Mutating a Minibinder Against the Exodeoxyribonuclease 7 Small Subunit

How does a small protein grip a helical surface where greasy leucines, isoleucines and valines lie among charged side chains? It has to cover the nonpolar patches while leaving the nearby charges with water or a partner. That is the problem posed by the exodeoxyribonuclease 7 small subunit from Actinomycetota.

The target sequence, possibly one domain of the protein: MTDPDLTFQTATRELEEILRKLDGDDVNIDSLTVDLERASELIEWCRERLETTQHEVERIVTDLDND

The starting minibinder, 94 residues long: EPNPFDGIFKKLANGEKDKEEIKRVLRRLIFTIRAKADFVEVLKKSDDPKKAGEYLDEFQALMAKYQGTDDDKEMDKIEKQIDKLMEKAEKEFN

Co-folded model of the target and the binder:
Amino acid sequence: MTDPDLTFQTATRELEEILRKLDGDDVNIDSLTVDLERASELIEWCRERLETTQHEVERIVTDLDND
Amino acid sequence: EPNPFDGIFKKLANGEKDKEEIKRVLRRLIFTIRAKADFVEVLKKSDDPKKAGEYLDEFQALMAKYQGTDDDKEMDKIEKQIDKLMEKAEKEFN
Repeated sequence: MTDPDLTFQTATRELEEILRKLDGDDVNIDSLTVDLERASELIEWCRERLETTQHEVERIVTDLDND
Repeated sequence: EPNPFDGIFKKLANGEKDKEEIKRVLRRLIFTIRAKADFVEVLKKSDDPKKAGEYLDEFQALMAKYQGTDDDKEMDKIEKQIDKLMEKAEKEFN
């Protein structure tokens, strides 16, 4: 179950923790698979939200006079 | 759109462990997320849509180039270029 309070900051922090585990010598395939599945979930969350946010920026660039 | 880890998952299922490839994929994705999030916040401060558009165009071009590289030295180079663009935009829209 994904964390309903995810933010870019918390998602990238989790991704960095997964990356840090990969630097260790004791890489377990079962643990790595679980970690990569979580990473995929976080990346998809971030990508969808960034697309929404990027559309807001594109609107701002084309229509900044409306305040 | 394919999962960016699909190729890695297949290699892991076959018993291949390429830790450096996994790290490179994660590094690229983490930087992309942070850079896009930070850049959006910088452009939201803009009251000059023409200049904001110019920065957005350059950012998108650098980001596309970054997504196409698998070389650590080239990744470092493009990351620095993106950081410089962000610093310039922050000074512009401060």

Every structure and effect on binding here is a model's informed guess, not a measurement. Each variant carries mutations in the binder and is compared with the baseline, the best design so far.

1. Does mutating E to S at position 1 and K to F at position 17 compromise binding? Result: No, predicted binding is far stronger, and this becomes the baseline. At the binder's tip, E1 only grazes target R47, whereas S1 hydrogen-bonds to it. In a loop, K17 rests on target I29, whereas F17 covers target V27 and L32, and binder L12 gives up its packing on L32. An aromatic ring plausibly suits this nonpolar patch, but the comparison cannot divide the credit.

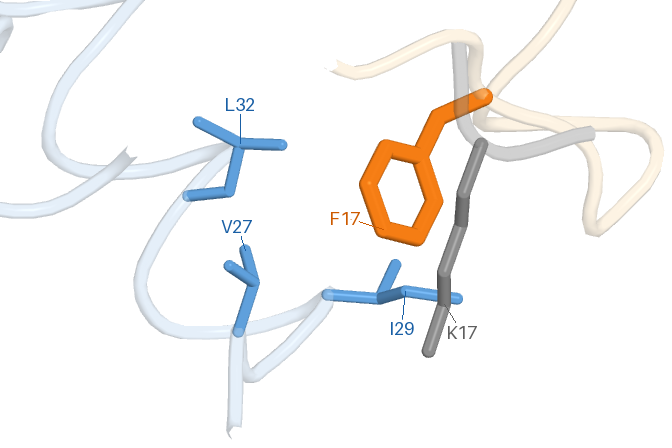
K to F at position 17 near target V27, I29 and L32, with the old side chain gray, the new one orange and target residues blue. Dashes in these pictures mark polar contacts in a single prediction; the text counts only contacts that most of the models share.

2. If the baseline acquires L to I at position 26, which way does binding move? Result: Downward, the model predicts. In the binder's second helix, L26 lies against target I18 and L19; isoleucine keeps L19 but trades I18 for L15. Contacts shift elsewhere too, with F17 losing target V27. Branching close to the backbone may fit this spot less well.

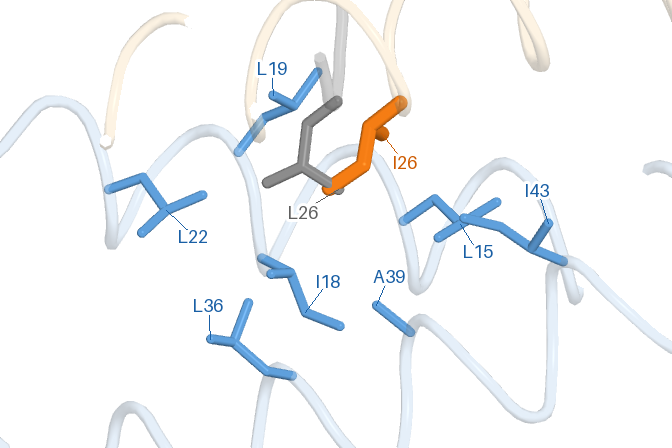
L to I at position 26, among target L15, I18, L19 and L22.

3. Is binding increased, decreased or unchanged by F to D at position 17? Result: Predicted binding is decreased. The ring's contacts with target V27 and L32 vanish, and aspartate finds no lasting partner. This single mutation suggests that the patch prefers a hydrophobic cover to a short, charged group.

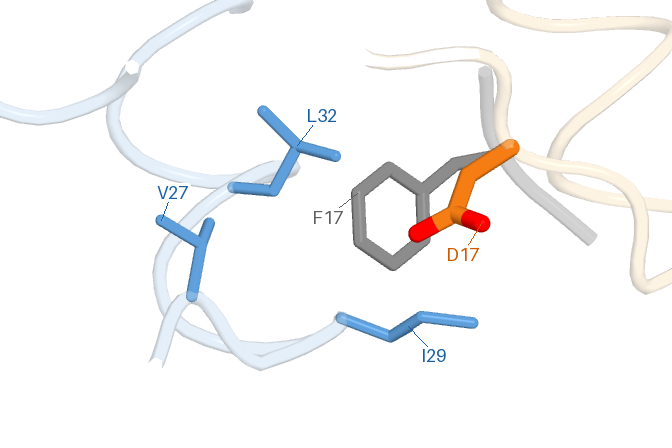
F to D at position 17, beside target V27, I29 and L32.

4. True or false: L to Y at position 26 strengthens binding? Result: False; computed binding is far weaker. Leucine nestles against target I18 and L19, but with tyrosine the model cannot place the binder reliably. The ring may be too bulky, though there are no trustworthy contacts to confirm it.

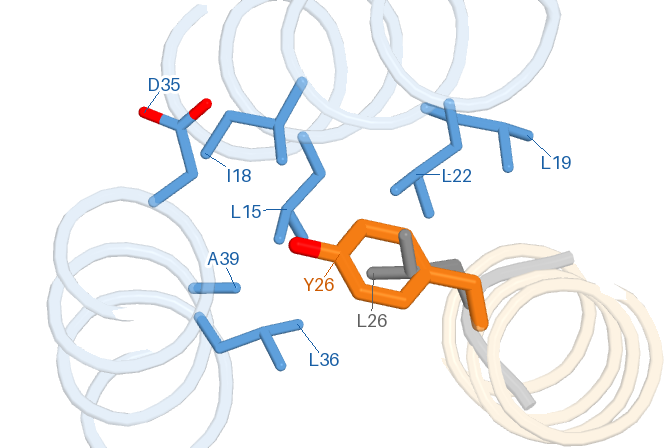
L to Y at position 26, with target I18, L19, L22 and L36.

5. How does a variant with L to K at position 26 and L to E at position 29 bind? Result: It is predicted to bind more weakly than the baseline. K26 keeps target L19 but exchanges I18 for E16. E29 touches target I43, as leucine does, and adds a salt bridge to target R47. Bringing charges against nonpolar surface probably costs more than the bridge repays.

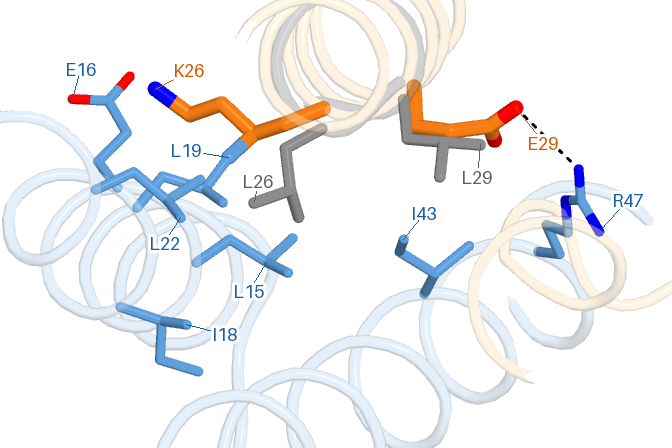
L to K at position 26 and L to E at position 29, with target E16, L19, I43 and R47.

6. Does I to V at position 30 compromise binding? Result: Yes, modelled binding falls. From the second helix, I30 reaches target L15 and E16, while valine, one carbon smaller, reaches only L15. The extra reach seems to matter.

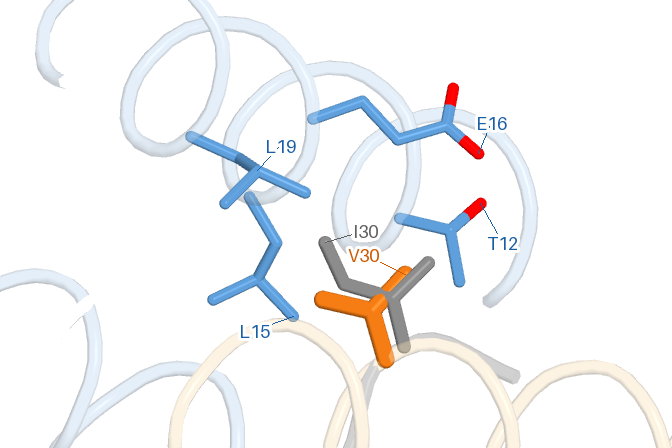
I to V at position 30, near target L15 and E16.

7. Suppose we mutate P to I at position 4 and F to Y at position 5: where does binding go? Result: Sharply downward, by prediction. P4 leans on target I43, but I4 makes no consistent contact. In the first helix, F5 spans target L36, A39, S40 and I43, while Y5 retains only S40 and I43. Binder N3 also loses its hydrogen bond to target S40. Lost proline rigidity, an awkwardly placed hydroxyl, or both could be responsible.

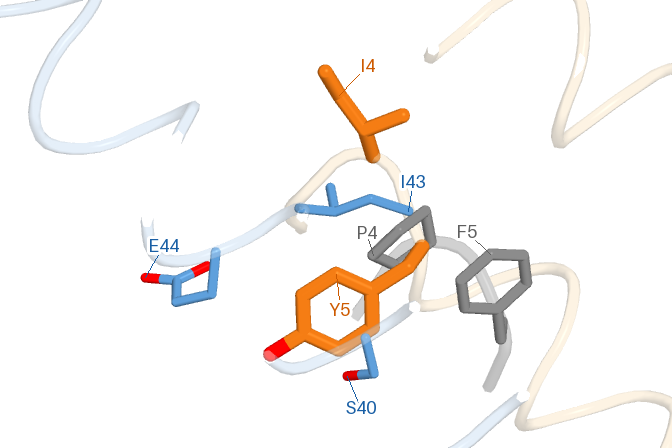
P to I at position 4 and F to Y at position 5 near target S40, I43 and E44, with the old binder laid onto the new pose.

8. Does L to V at position 12 raise binding, lower it or leave it alone? Result: It lowers predicted binding. L12, in the first helix, only brushes target I29, L32, T33 and L36, and the shorter valine holds none of them. These light contacts may add up, or valine may support the helix less well.

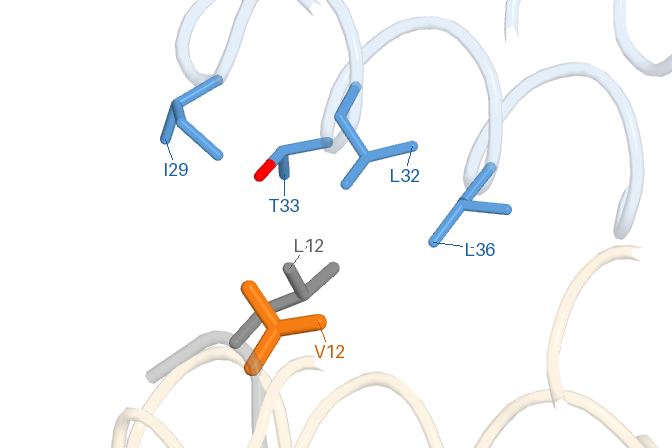
L to V at position 12, facing target I29, L32, T33 and L36.

9. True or false: K to R at position 23 with I to Q at position 33 improves binding? Result: False; it is expected to weaken. R23 keeps target L22 but loses lysine's contact with L19 and salt bridge to D23. Farther along the second helix, I33 meets target F8, T12, I43 and C46, whereas polar Q33 meets only C46. Either loss could explain the decline.

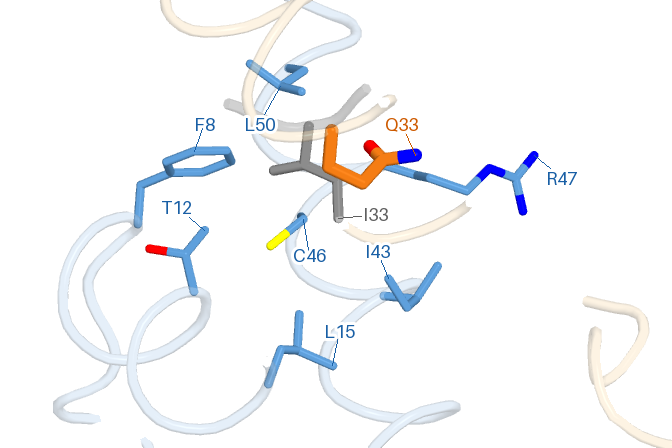
I to Q at position 33, among target F8, T12, I43 and C46.

10. How does L to A at position 29 compare with the baseline? Result: It is predicted to bind more tightly and becomes the new baseline. Both side chains touch target I43 from the second helix, so the contacts do not explain the gain. Perhaps small, helix-friendly alanine eases the fit.

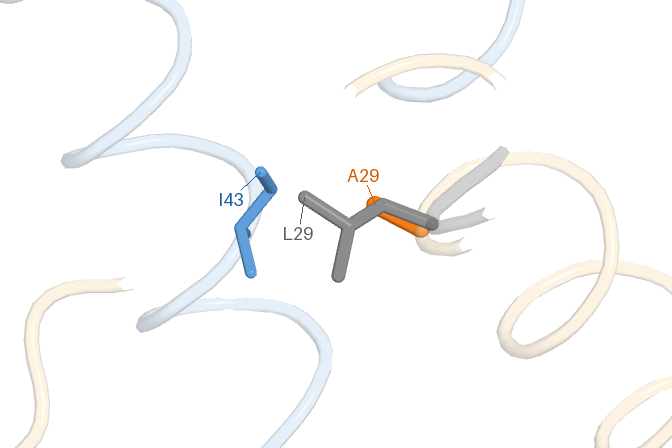
L to A at position 29, next to target I43.

11. Does K to D at position 19 harm binding? Result: Yes, computed binding drops. K19, early in the second helix, lies against target L22 and hydrogen-bonds to its backbone. Aspartate is shorter, cannot donate that bond, and has no persistent target contact.

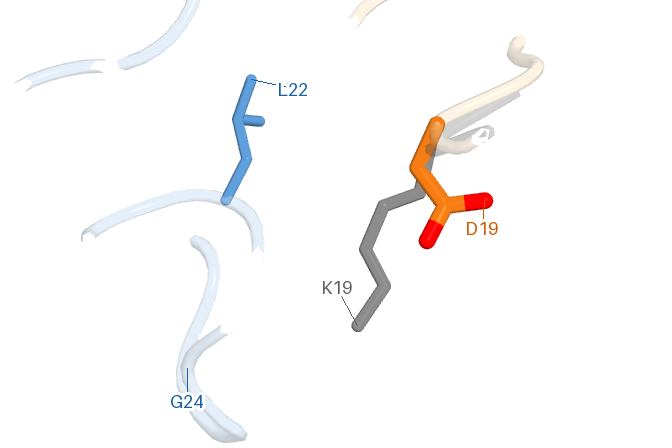
K to D at position 19, near target L22 and G24.

12. With K to Y at position 19 instead, which way would binding move? Result: Downward, according to the model. Tyrosine spreads over target L22, V27 and L32, but lysine's hydrogen bond to the L22 backbone is gone. Both replacements lose that bond, suggesting it is worth more here than added packing.

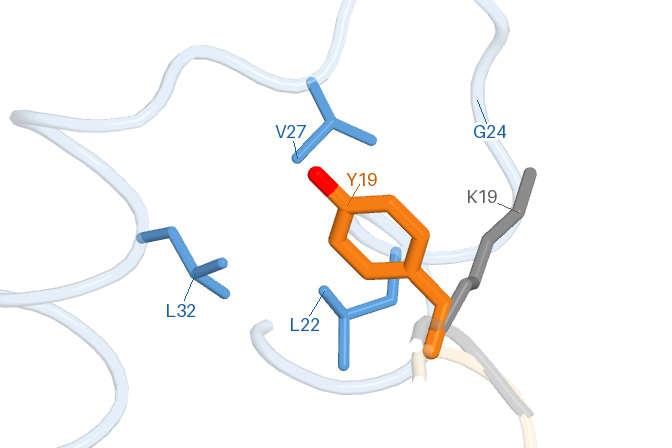
K to Y at position 19, with target L22, G24, V27 and L32.

13. Is binding increased, decreased or unchanged by K to I at position 50? Result: Essentially unchanged in the prediction, so the baseline stays. K50, in the third helix, touches target L64, and isoleucine lets go. That outlying contact appears dispensable.

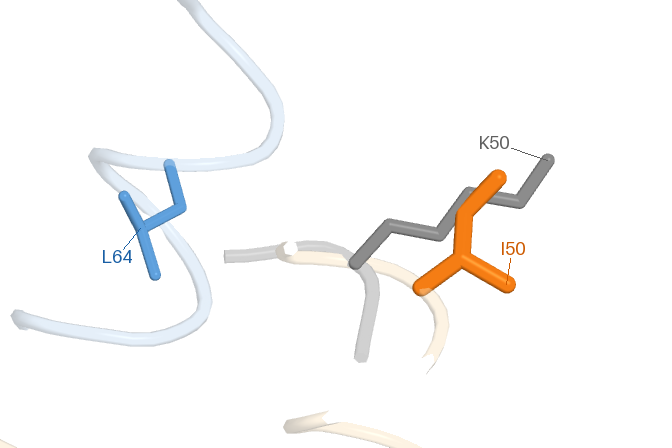
K to I at position 50, near target L64.

14. True or false: V to Y at position 40 strengthens binding? Result: True; predicted binding improves, and the mutation joins the baseline. Late in the second helix, tyrosine keeps valine's contacts with target T53 and V57 and adds packing and a hydrogen bond with target Q54. A large ring with a polar tip seems suited to this partly polar surface.

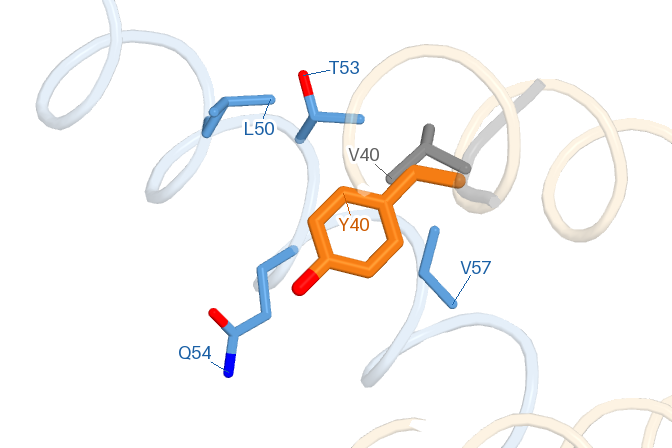
V to Y at position 40, with target T53, Q54 and V57.

15. How does the variant with N to H at position 3 bind? Result: About as the baseline does, the model predicts, and it is not kept. Both residues hydrogen-bond to target S40 from the opening loop, which probably makes them interchangeable.

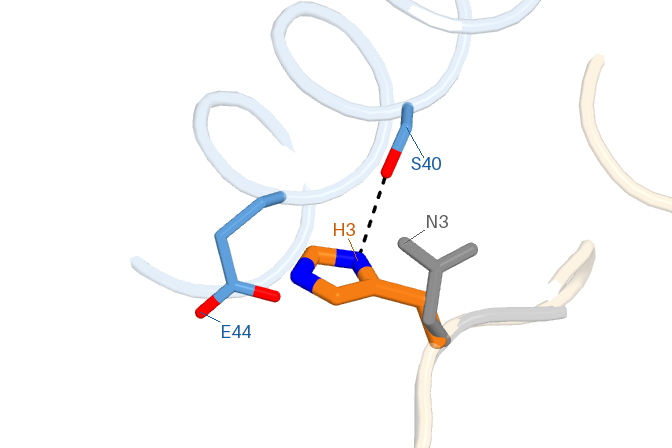
N to H at position 3, beside target S40 and E44.

16. Do I to Y at position 30 and K to F at position 36 compromise binding? Result: Yes, modelled binding is far weaker. Y30 keeps target E16 but leaves L15 for T12, while F36 rests on target L50 as lysine does. Between them, binder I33 loses target T12 and L50 and picks up I43. The added bulk may disturb how the helix sits, though neither mutation is tested alone.

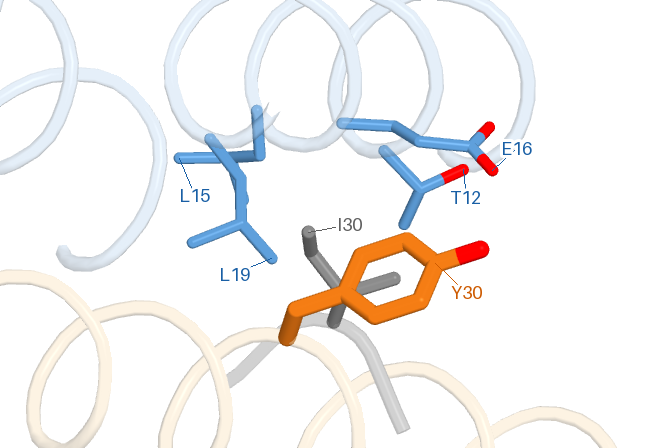
I to Y at position 30, among target T12, L15, E16 and L19.

17. If the baseline acquires K to M at position 44, where does binding go? Result: Probably nowhere; the prediction stays flat and lysine is retained. Methionine keeps target V57 and I60 and replaces the salt bridge to target E56 with simple packing. The long carbon chain may matter more than the charge.

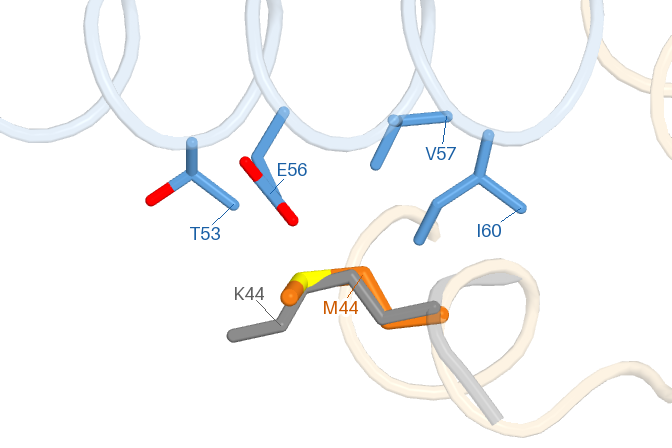
K to M at position 44, near target E56, V57 and I60.

The best design overall is variant 14, which carries S1, F17, A29 and Y40 and is predicted to bind far better than the start.

Its sequence: SPNPFDGIFKKLANGEFDKEEIKRVLRRAIFTIRAKADFYEVLKKSDDPKKAGEYLDEFQALMAKYQGTDDDKEMDKIEKQIDKLMEKAEKEFN

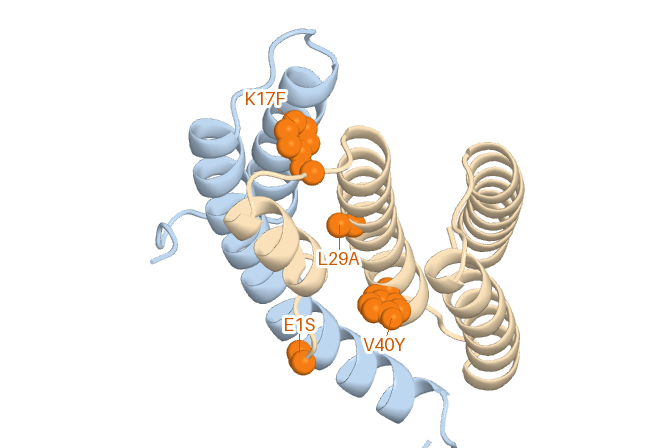
The whole final complex, with the target pale blue, the binder pale orange and side chains that differ from the start as orange spheres.

What, then, does this target want? The predictions favor a nonpolar ridge on the binder's second helix: leucine at 26 against target I18 and L19, isoleucine at 30 against target L15 and, less certainly, isoleucine at 33. Alongside, they favor a small alanine at 29. On the flanks they favor phenylalanine at 17 over target V27 and L32, leucine at 12, the P4 and F5 pair on target I43, and tyrosine at 40 reaching target Q54.

Among polar contacts, the predictions favor lysine at 19 bonding to the target backbone, and possibly lysine at 23 pairing with target D23. Positions 3, 44 and 50 tolerate the replacements tried. What the predictions discourage is aspartate at 17 or 19, shortening at 12 or 30, and bulky rings or polar groups along the nonpolar ridge.